Engineer: The target is the diversity-generating retroelement protein Avd, from Betaproteobacteria.

Target sequence: MNRPQGRGATALEKHYAFLLWLLPTLEQFPRGQKFLLGDRMQTAALLTMEALVEATYSRRPDAILNRANLDLEKLRVLCRLAHDLRHLDHRRYEFAARALDETGRLVGGWRKALQARTGDADGPE

Starting minibinder sequence: MKGFFEVMMKVFDYLAKNGDEETKKKIEEFMKEKKKKYDEIMKKNEENGGPDPEEEKDFMLELVSGAKAYNKEVRDKALQ

Folding the sequences together gives this model.
């Protein structure tokens, strides 16, 4: 259930649930891969979380949300690579892809709302 | 913030588990320090009738910054 007003809070909460899923999932990677591919996945997830926190409290979050989008895309690519290398089974990969897509849609909706309605735009376009 | 703090503590537990002894000790000291600060902030919030948004933001970012730094340290040492 989304909060009545906060797309940012919803995006952050979604990503947070993803991170809780990610930690035990990475424990199942082969030990060497935990510190290579797994670490890169966790790093991208933390960078995404950082951007979402910053954007939640910013008066001008659009550039920060663009950063979040880039970090989400990195994370999608890393999850795909983990699947291609057989460190994520199909079920886990589909869960990750769906969760990241949902977060991406929330970020996209947030950016769209900020970029203003036609005729109500606040800044130069 | 309570849920965010709990998630971050699980992140730090994961990082400590996967770090060498030196890094594990650093993370555990960081966690103790941040637990203490968390408790202070939550008490202040109760007394003031709600959170200070700037203080809340700064604390959340402090935790994420620490997690990023320790994640890098754990990775870098493991690859040596």
């Amino acid at each position: 259930m989304n909060r009545p007003q906060g797309r940012g809070a919803t995006a952050l909460e979604k990503h947070y649930a993803f991170l809780l899923w990610l930690l035990p999932t990475l424990e199942q990677f082969p030990r060497g891969q935990k510190f290579l591919l797994g670490d890169r996945m966790q790093t991208a997830a933390l960078l995404t979380m950082e951007a979402l926190v910053e954007a939640t409290y910013s008066r001008r979050p659009d550039a920060i949300l663009n950063r979040a989008n880039l970090d989400l895309e990195k994370l999608r690519v890393l999850c795909r690579l983990a699947h291609d290398l057989r460190h994520l089974d199909h079920r886990r990969y589909e869960f990750a892809a769906r969760a990241l897509d949902e977060t991406g849609r929330l970020v996209g909706g947030w950016r769209k709302a900020l970029q203003a309605r036609t005729g109500d735009a606040d800044g130069p376009e | 913030m309570k849920g965010f703090f709990e998630v971050m503590m699980k992140v730090f537990d994961y990082l400590a588990k996967n770090g060498d002894e030196e890094t594990k000790k650093k993370i555990e000291e960081f966690m103790k320090e941040k637990k203490k600060k968390y408790d202070e902030i939550m008490k202040k919030n109760e007394e003031n009738g709600g959170p200070d948004p700037e203080e809340e933001k700064d604390f959340m970012l402090e935790l994420v910054s620490g997690a990023k730094a320790y994640n890098k340290e754990v990775r870098d040492k493991a690859l040596q």

Analyst: All structures and binding outcomes here are computed predictions, not measurements.

Engineer: After Glu56Leu in the binder's third helix, is binding predicted to be more or less avid?

Analyst: Far less avid, it seems. Glu56 hydrogen-bonds to the target's Tyr57, which leucine cannot do, and the variant has no reliable modelled placement. That polar link may help anchor the helix. The starting design remains the parent.

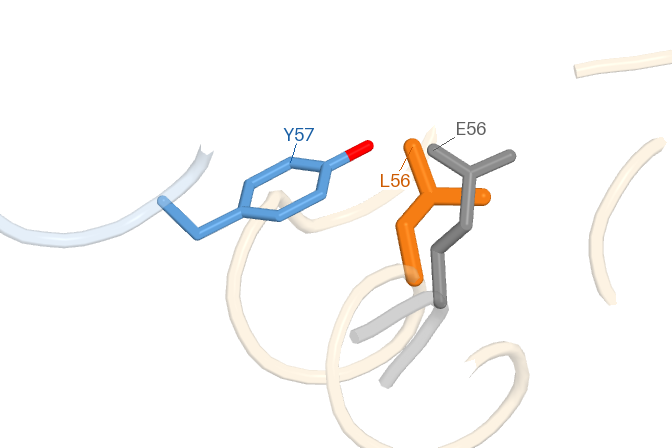
Binder Glu56Leu beside target Tyr57, with the old side chain gray, the new one orange and target residues blue. Here and below, any dashes link polar atoms that lie close in one sampled model; the description keeps to bonds found in a majority of the models.

Engineer: Does Val7Thr, in the first helix, raise, lower or preserve predicted binding?

Analyst: It lowers it sharply. Val7 rests against the target's Tyr16, Leu19 and Leu20, whereas the threonine variant cannot be placed with confidence. The two are similar in size, so the likely trouble is a hydroxyl in a greasy patch. Valine stays.

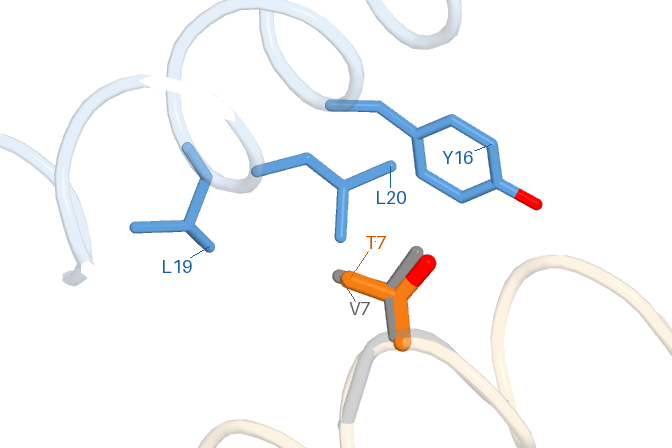
Val7Thr, laid onto the parent's pose, with target Tyr16, Leu19 and Leu20.

Engineer: Does Tyr14His/Lys68Asn damage predicted binding?

Analyst: It does, badly, so the pair is dropped. In the first helix, His14 keeps tyrosine's packing against target Leu23 and Glu27, and hydrogen-bonds to Glu27 and Gln42. In the third, Asn68 reduces a salt bridge with target Glu50 to a hydrogen bond. Binder Asn18 also loses its bond to target Lys34. Either substitution could be responsible.

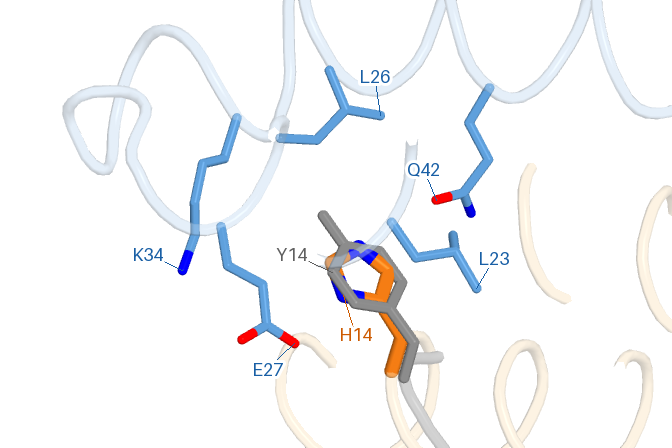
Tyr14His with target Leu23, Leu26, Glu27, Lys34 and Gln42.

Engineer: True or false: Leu15Asn, in the first helix, changes predicted binding very little.

Analyst: False; it improves greatly. Leucine only grazes the target's Gln42, while asparagine hydrogen-bonds to it. Binder Tyr14 also gains packing against target Leu26, and binder Asn71 against Gln42. An amide partner probably suits this polar spot better than a hydrocarbon. This becomes the parent.

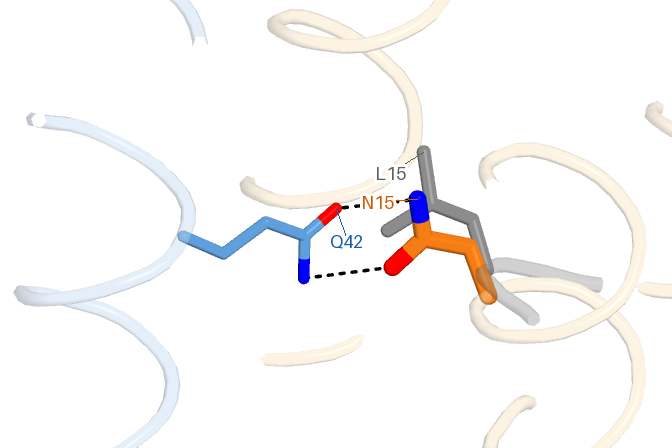
Leu15Asn beside target Gln42.

Engineer: Is the Tyr14Met variant predicted to be the better binder?

Analyst: No, predicted far worse, so tyrosine stays. Methionine keeps target Leu23 and Glu27 but misses Leu26. Hydrogen bonds from binder Asn18 to target Lys34 and binder Asn71 to target Gln42 also vanish. The broad, rigid ring may steady its surroundings in a way a flexible chain cannot.

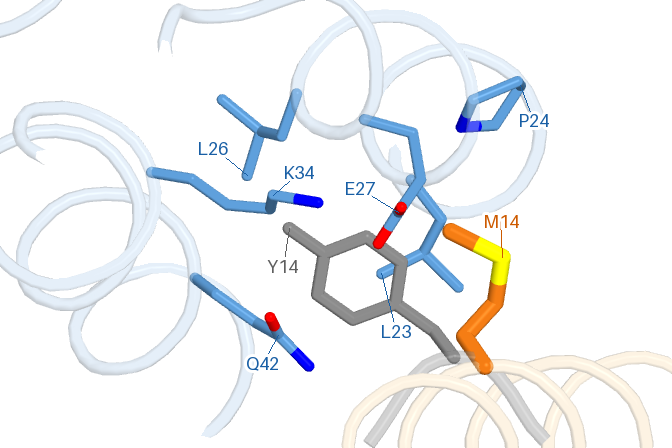
Tyr14Met with target Leu23, Leu26, Glu27, Lys34 and Gln42.

Engineer: With Val11Ile in the first helix, should we expect more or less avid binding?

Analyst: Less avid, by the prediction. Valine touches target Leu23, and isoleucine adds Leu19 and Leu46, but binder Asn18 loses a hydrogen bond to target Glu27. The extra bulk may nudge the helix out of position. The parent is unchanged.

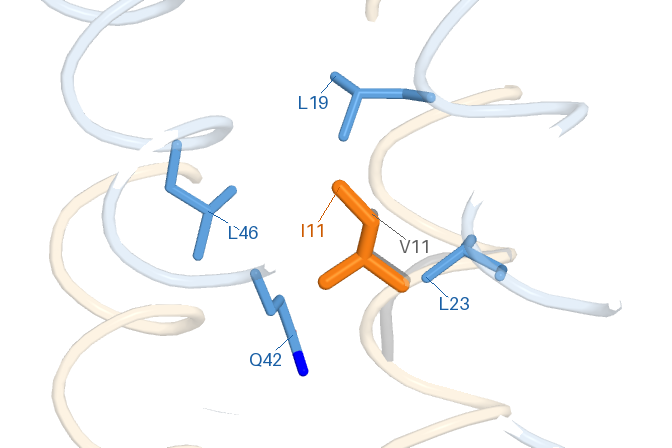
Val11Ile with target Leu19, Leu23, Gln42 and Leu46.

Engineer: Does Glu56Tyr raise, lower or preserve predicted binding?

Analyst: It lowers it. Glutamate both lies against target Tyr57 and hydrogen-bonds to it, while the new ring hardly makes contact. Together with the leucine result, that suggests glutamate's reach and carboxylate fit this spot, and it stays.

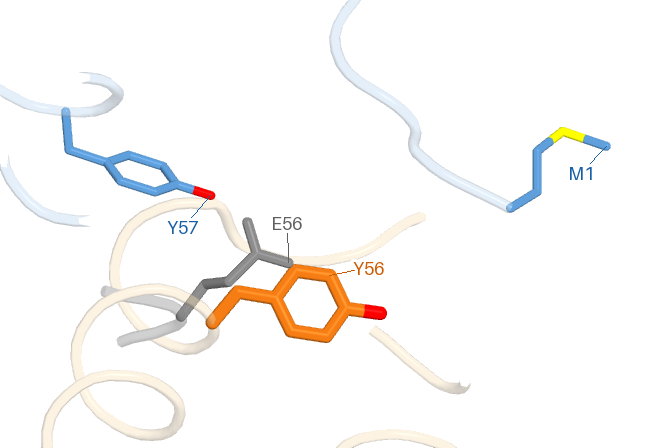
Glu56Tyr with target Met1 and Tyr57.

Engineer: Is Tyr14Arg expected to damage binding?

Analyst: Yes, severely, and it is discarded. Arginine gains a salt bridge to target Glu27 and a hydrogen bond to Gln42, but gives up Leu23. Binder Phe4 and Glu56 lose packing against target Tyr16 and Tyr57 respectively, and the bond from binder Asn18 to target Lys34 goes again. Charge pairing apparently cannot replace the ring's fit.

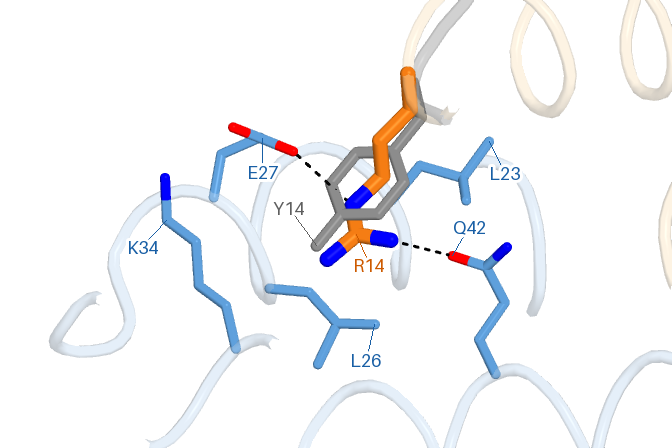
Tyr14Arg with target Leu23, Leu26, Glu27, Lys34 and Gln42.

Engineer: True or false: Val7Ile leaves predicted binding much as it is in the parent.

Analyst: True. Isoleucine meets the same target residues, Tyr16, Leu19 and Leu20. This patch seems to tolerate a little more hydrocarbon far better than threonine's hydroxyl. With nothing gained, the parent keeps valine.

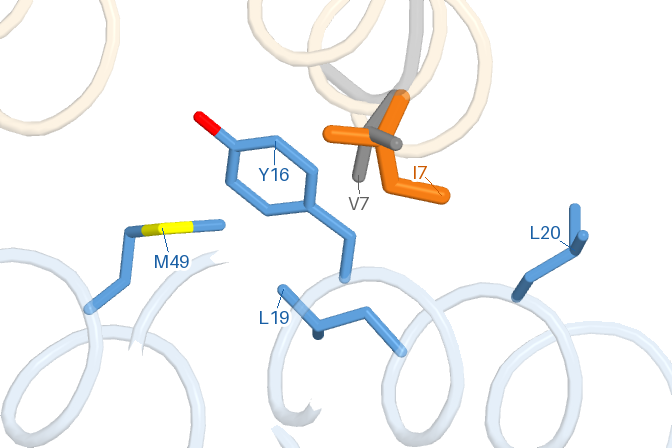
Val7Ile with target Tyr16, Leu19, Leu20 and Met49.

Engineer: Is Val64Ala, in the third helix, predicted to give the better binder?

Analyst: No, a much worse one, so it is set aside. Alanine still touches target Glu50, as valine does, and binder Met8 even gains target Met49. The contacts don't explain the drop, though a smaller side chain could leave a cavity.

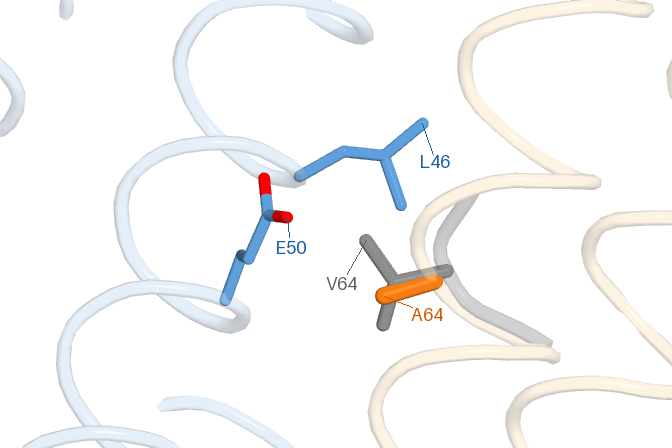
Val64Ala with target Leu46 and Glu50.

Engineer: After Val64Ile, is the modelled binding more or less avid?

Analyst: More avid, it seems. Isoleucine keeps target Glu50 and extends to Met49. Binder Met8 also meets Met49, although binder Phe4 loses target Val53. The added carbon plausibly fills space that valine leaves open. This is the new parent.

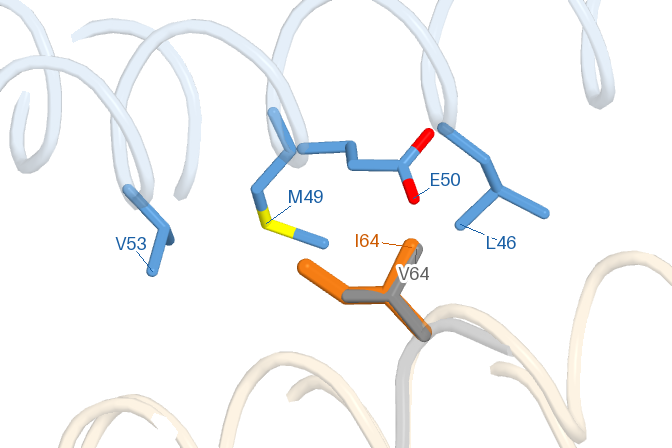
Val64Ile with target Leu46, Met49, Glu50 and Val53.

Engineer: Does Phe4Met, early in the first helix, raise, lower or preserve predicted binding?

Analyst: It preserves it. Both side chains lie against target Tyr16 and Met49, so hydrophobic bulk seems sufficient here, with or without a ring. The parent retains Phe4.

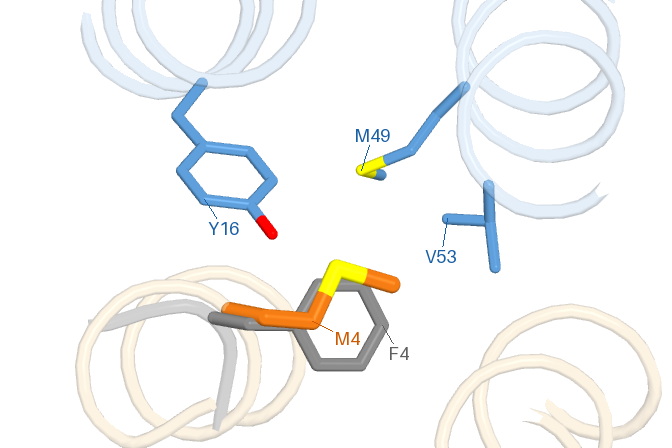
Phe4Met with target Tyr16, Met49 and Val53.

Engineer: Does Leu79Met, at the end of the third helix, harm predicted binding?

Analyst: It doesn't; binding is stable. Methionine takes over leucine's contact with target Leu36, which appears to accept either nonpolar partner. The substitution is not carried forward.

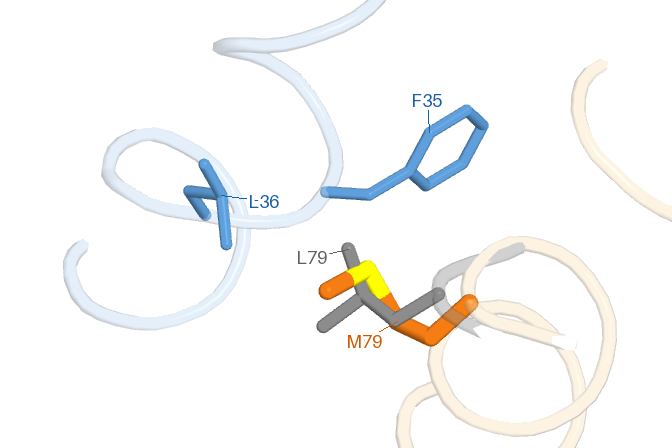
Leu79Met with target Phe35 and Leu36.

Engineer: True or false: Ala67Lys, in the third helix, makes little difference to predicted binding.

Analyst: False; it deteriorates greatly. Lysine keeps alanine's contact with target Leu46 and hydrogen-bonds to Gln42, but the binder shifts. Its Val7 loses target Leu19, and its Tyr14 loses target Leu26 and Glu27. There is probably too little room for a long, charged side chain. Alanine stays.

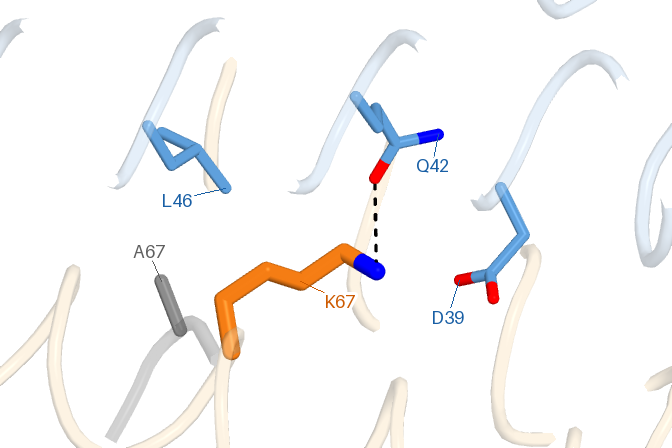
Ala67Lys with target Asp39, Gln42 and Leu46.

Engineer: Is Lys68Leu/Asn71Ala, both in the third helix, predicted to bind better than the parent?

Analyst: Yes, predicted better. Leu68 gives up lysine's salt bridge to target Glu50 but spreads from Leu46 onto Thr43 and Leu47. Ala71 sheds hydrogen bonds to target Asp39, Gln42 and Thr43, and only brushes the surface. Binder Val11 gains target Leu46, and binder Tyr14 gains target Gln42. Closer nonpolar packing may outweigh the lost polar links, though neither substitution can be credited alone. Both enter the parent.

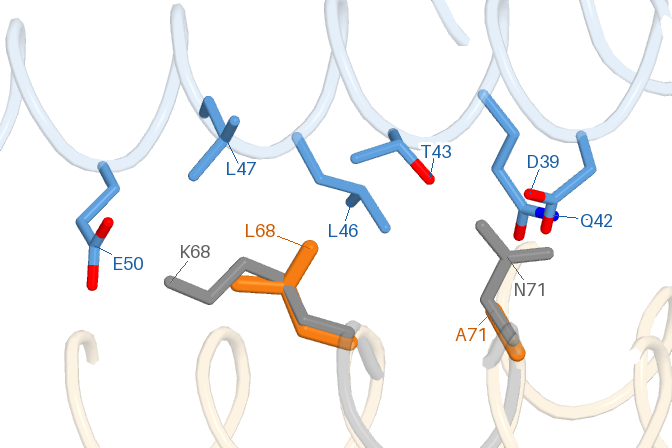
Lys68Leu/Asn71Ala with target Asp39, Gln42, Thr43, Leu46, Leu47 and Glu50.

Engineer: Following Asn15Thr/Ile64Met, is predicted binding more or less avid?

Analyst: Much less avid, apparently. Thr15 still hydrogen-bonds to target Gln42, and Met64 adds target Leu46 to Met49 and Glu50. Binder Ala67 loses Leu46, while binder Phe4 regains target Val53. These contacts neither explain the decline nor single out a culprit. The parent stands.

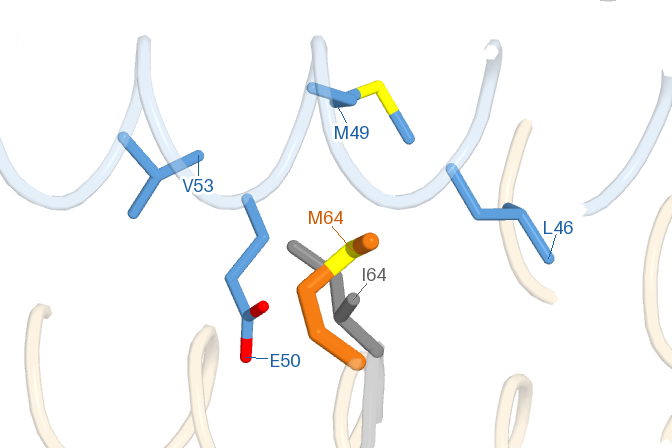
Ile64Met with target Leu46, Met49, Glu50 and Val53.

Engineer: Does Pro53Tyr, near the start of the third helix, raise, lower or preserve predicted binding?

Analyst: It preserves it. Tyrosine keeps proline's contact with target Tyr57 and reaches Arg3 and Pro4, while binder Met8 loses target Met49. Contacts near the target's terminus may be worth little, or the changes may cancel. Proline stays.

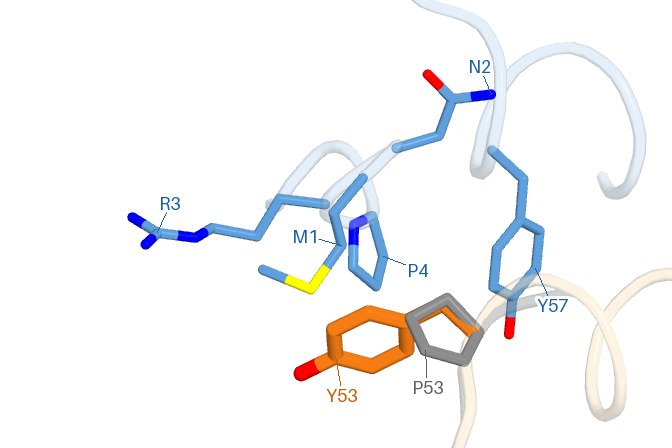
Pro53Tyr with target Arg3, Pro4 and Tyr57.

Engineer: Is Glu29Lys/Lys57Arg expected to damage binding?

Analyst: No, it should hold steady. Binder position 29, in the second helix, has no lasting contact with the target in either form. In the third helix, Arg57 lies against target Tyr57 as lysine does, presumably offering a similar long chain. Neither is adopted.

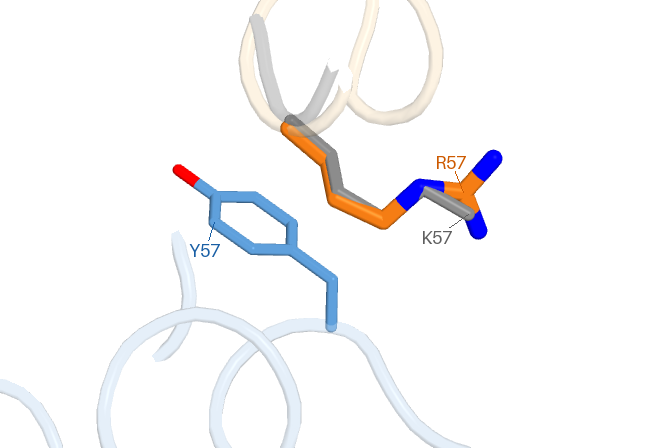
Binder Lys57Arg beside target Tyr57.

Engineer: True or false: Pro53Met changes predicted binding very little.

Analyst: True. Methionine, like proline, rests against target Tyr57. With tyrosine also tolerated, this position looks permissive, and the parent is unchanged.

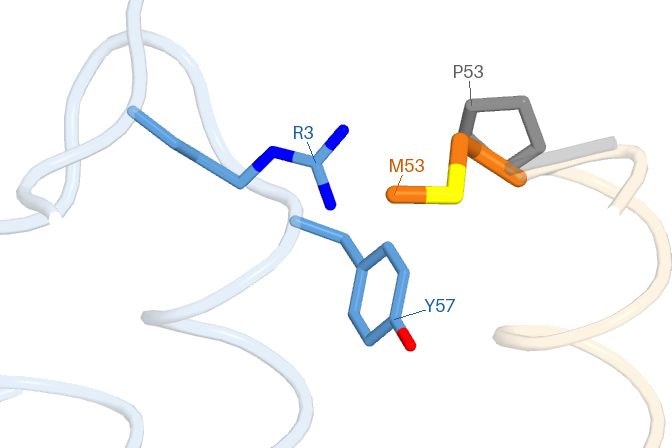
Pro53Met with target Arg3 and Tyr57.

Engineer: Which design comes out best overall?

Analyst: The one carrying Leu15Asn/Val64Ile/Lys68Leu/Asn71Ala. It is predicted to bind far better than the starting design, and its interface is modelled with confidence.

Final sequence: MKGFFEVMMKVFDYNAKNGDEETKKKIEEFMKEKKKKYDEIMKKNEENGGPDPEEEKDFMLELISGALAYAKEVRDKALQ

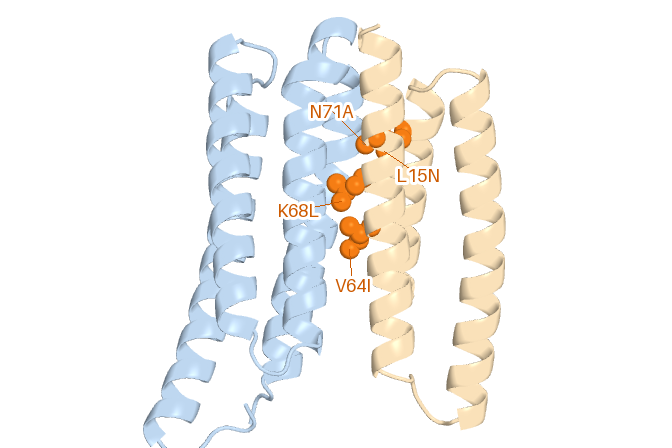
The final complex, with the target pale blue, the binder pale orange and side chains that differ from the start as orange spheres.

Engineer: What does this target want from a binder?

Analyst: The predictions favor a close hydrophobic fit along the binder's first and third helices, with a few well-placed polar links. In the first helix, that means valine or isoleucine at 7 against target Tyr16, Leu19 and Leu20, valine at 11, and tyrosine at 14 across target Leu23, Leu26 and Glu27. Asparagine at 15, bonded to target Gln42, brings the largest predicted gain. Binder Asn18 is never varied, but its bonds to target Glu27 or Lys34 disappear in several weaker variants.

In the third helix, they favor glutamate at 56 for target Tyr57, isoleucine at 64 against target Met49 and Glu50, and a small alanine at 67 facing target Leu46. Leucine at 68, covering target Thr43, Leu46 and Leu47, is favored together with alanine at 71. Binder positions 4, 53, 57 and 79 tolerate the replacements tried.

The predictions argue against a hydroxyl at 7, extra bulk at 11, a long charged chain at 67, shrinking 64, and replacing Tyr14 or Glu56. A new hydrogen bond or salt bridge does not appear to pay when the surrounding fit is disturbed.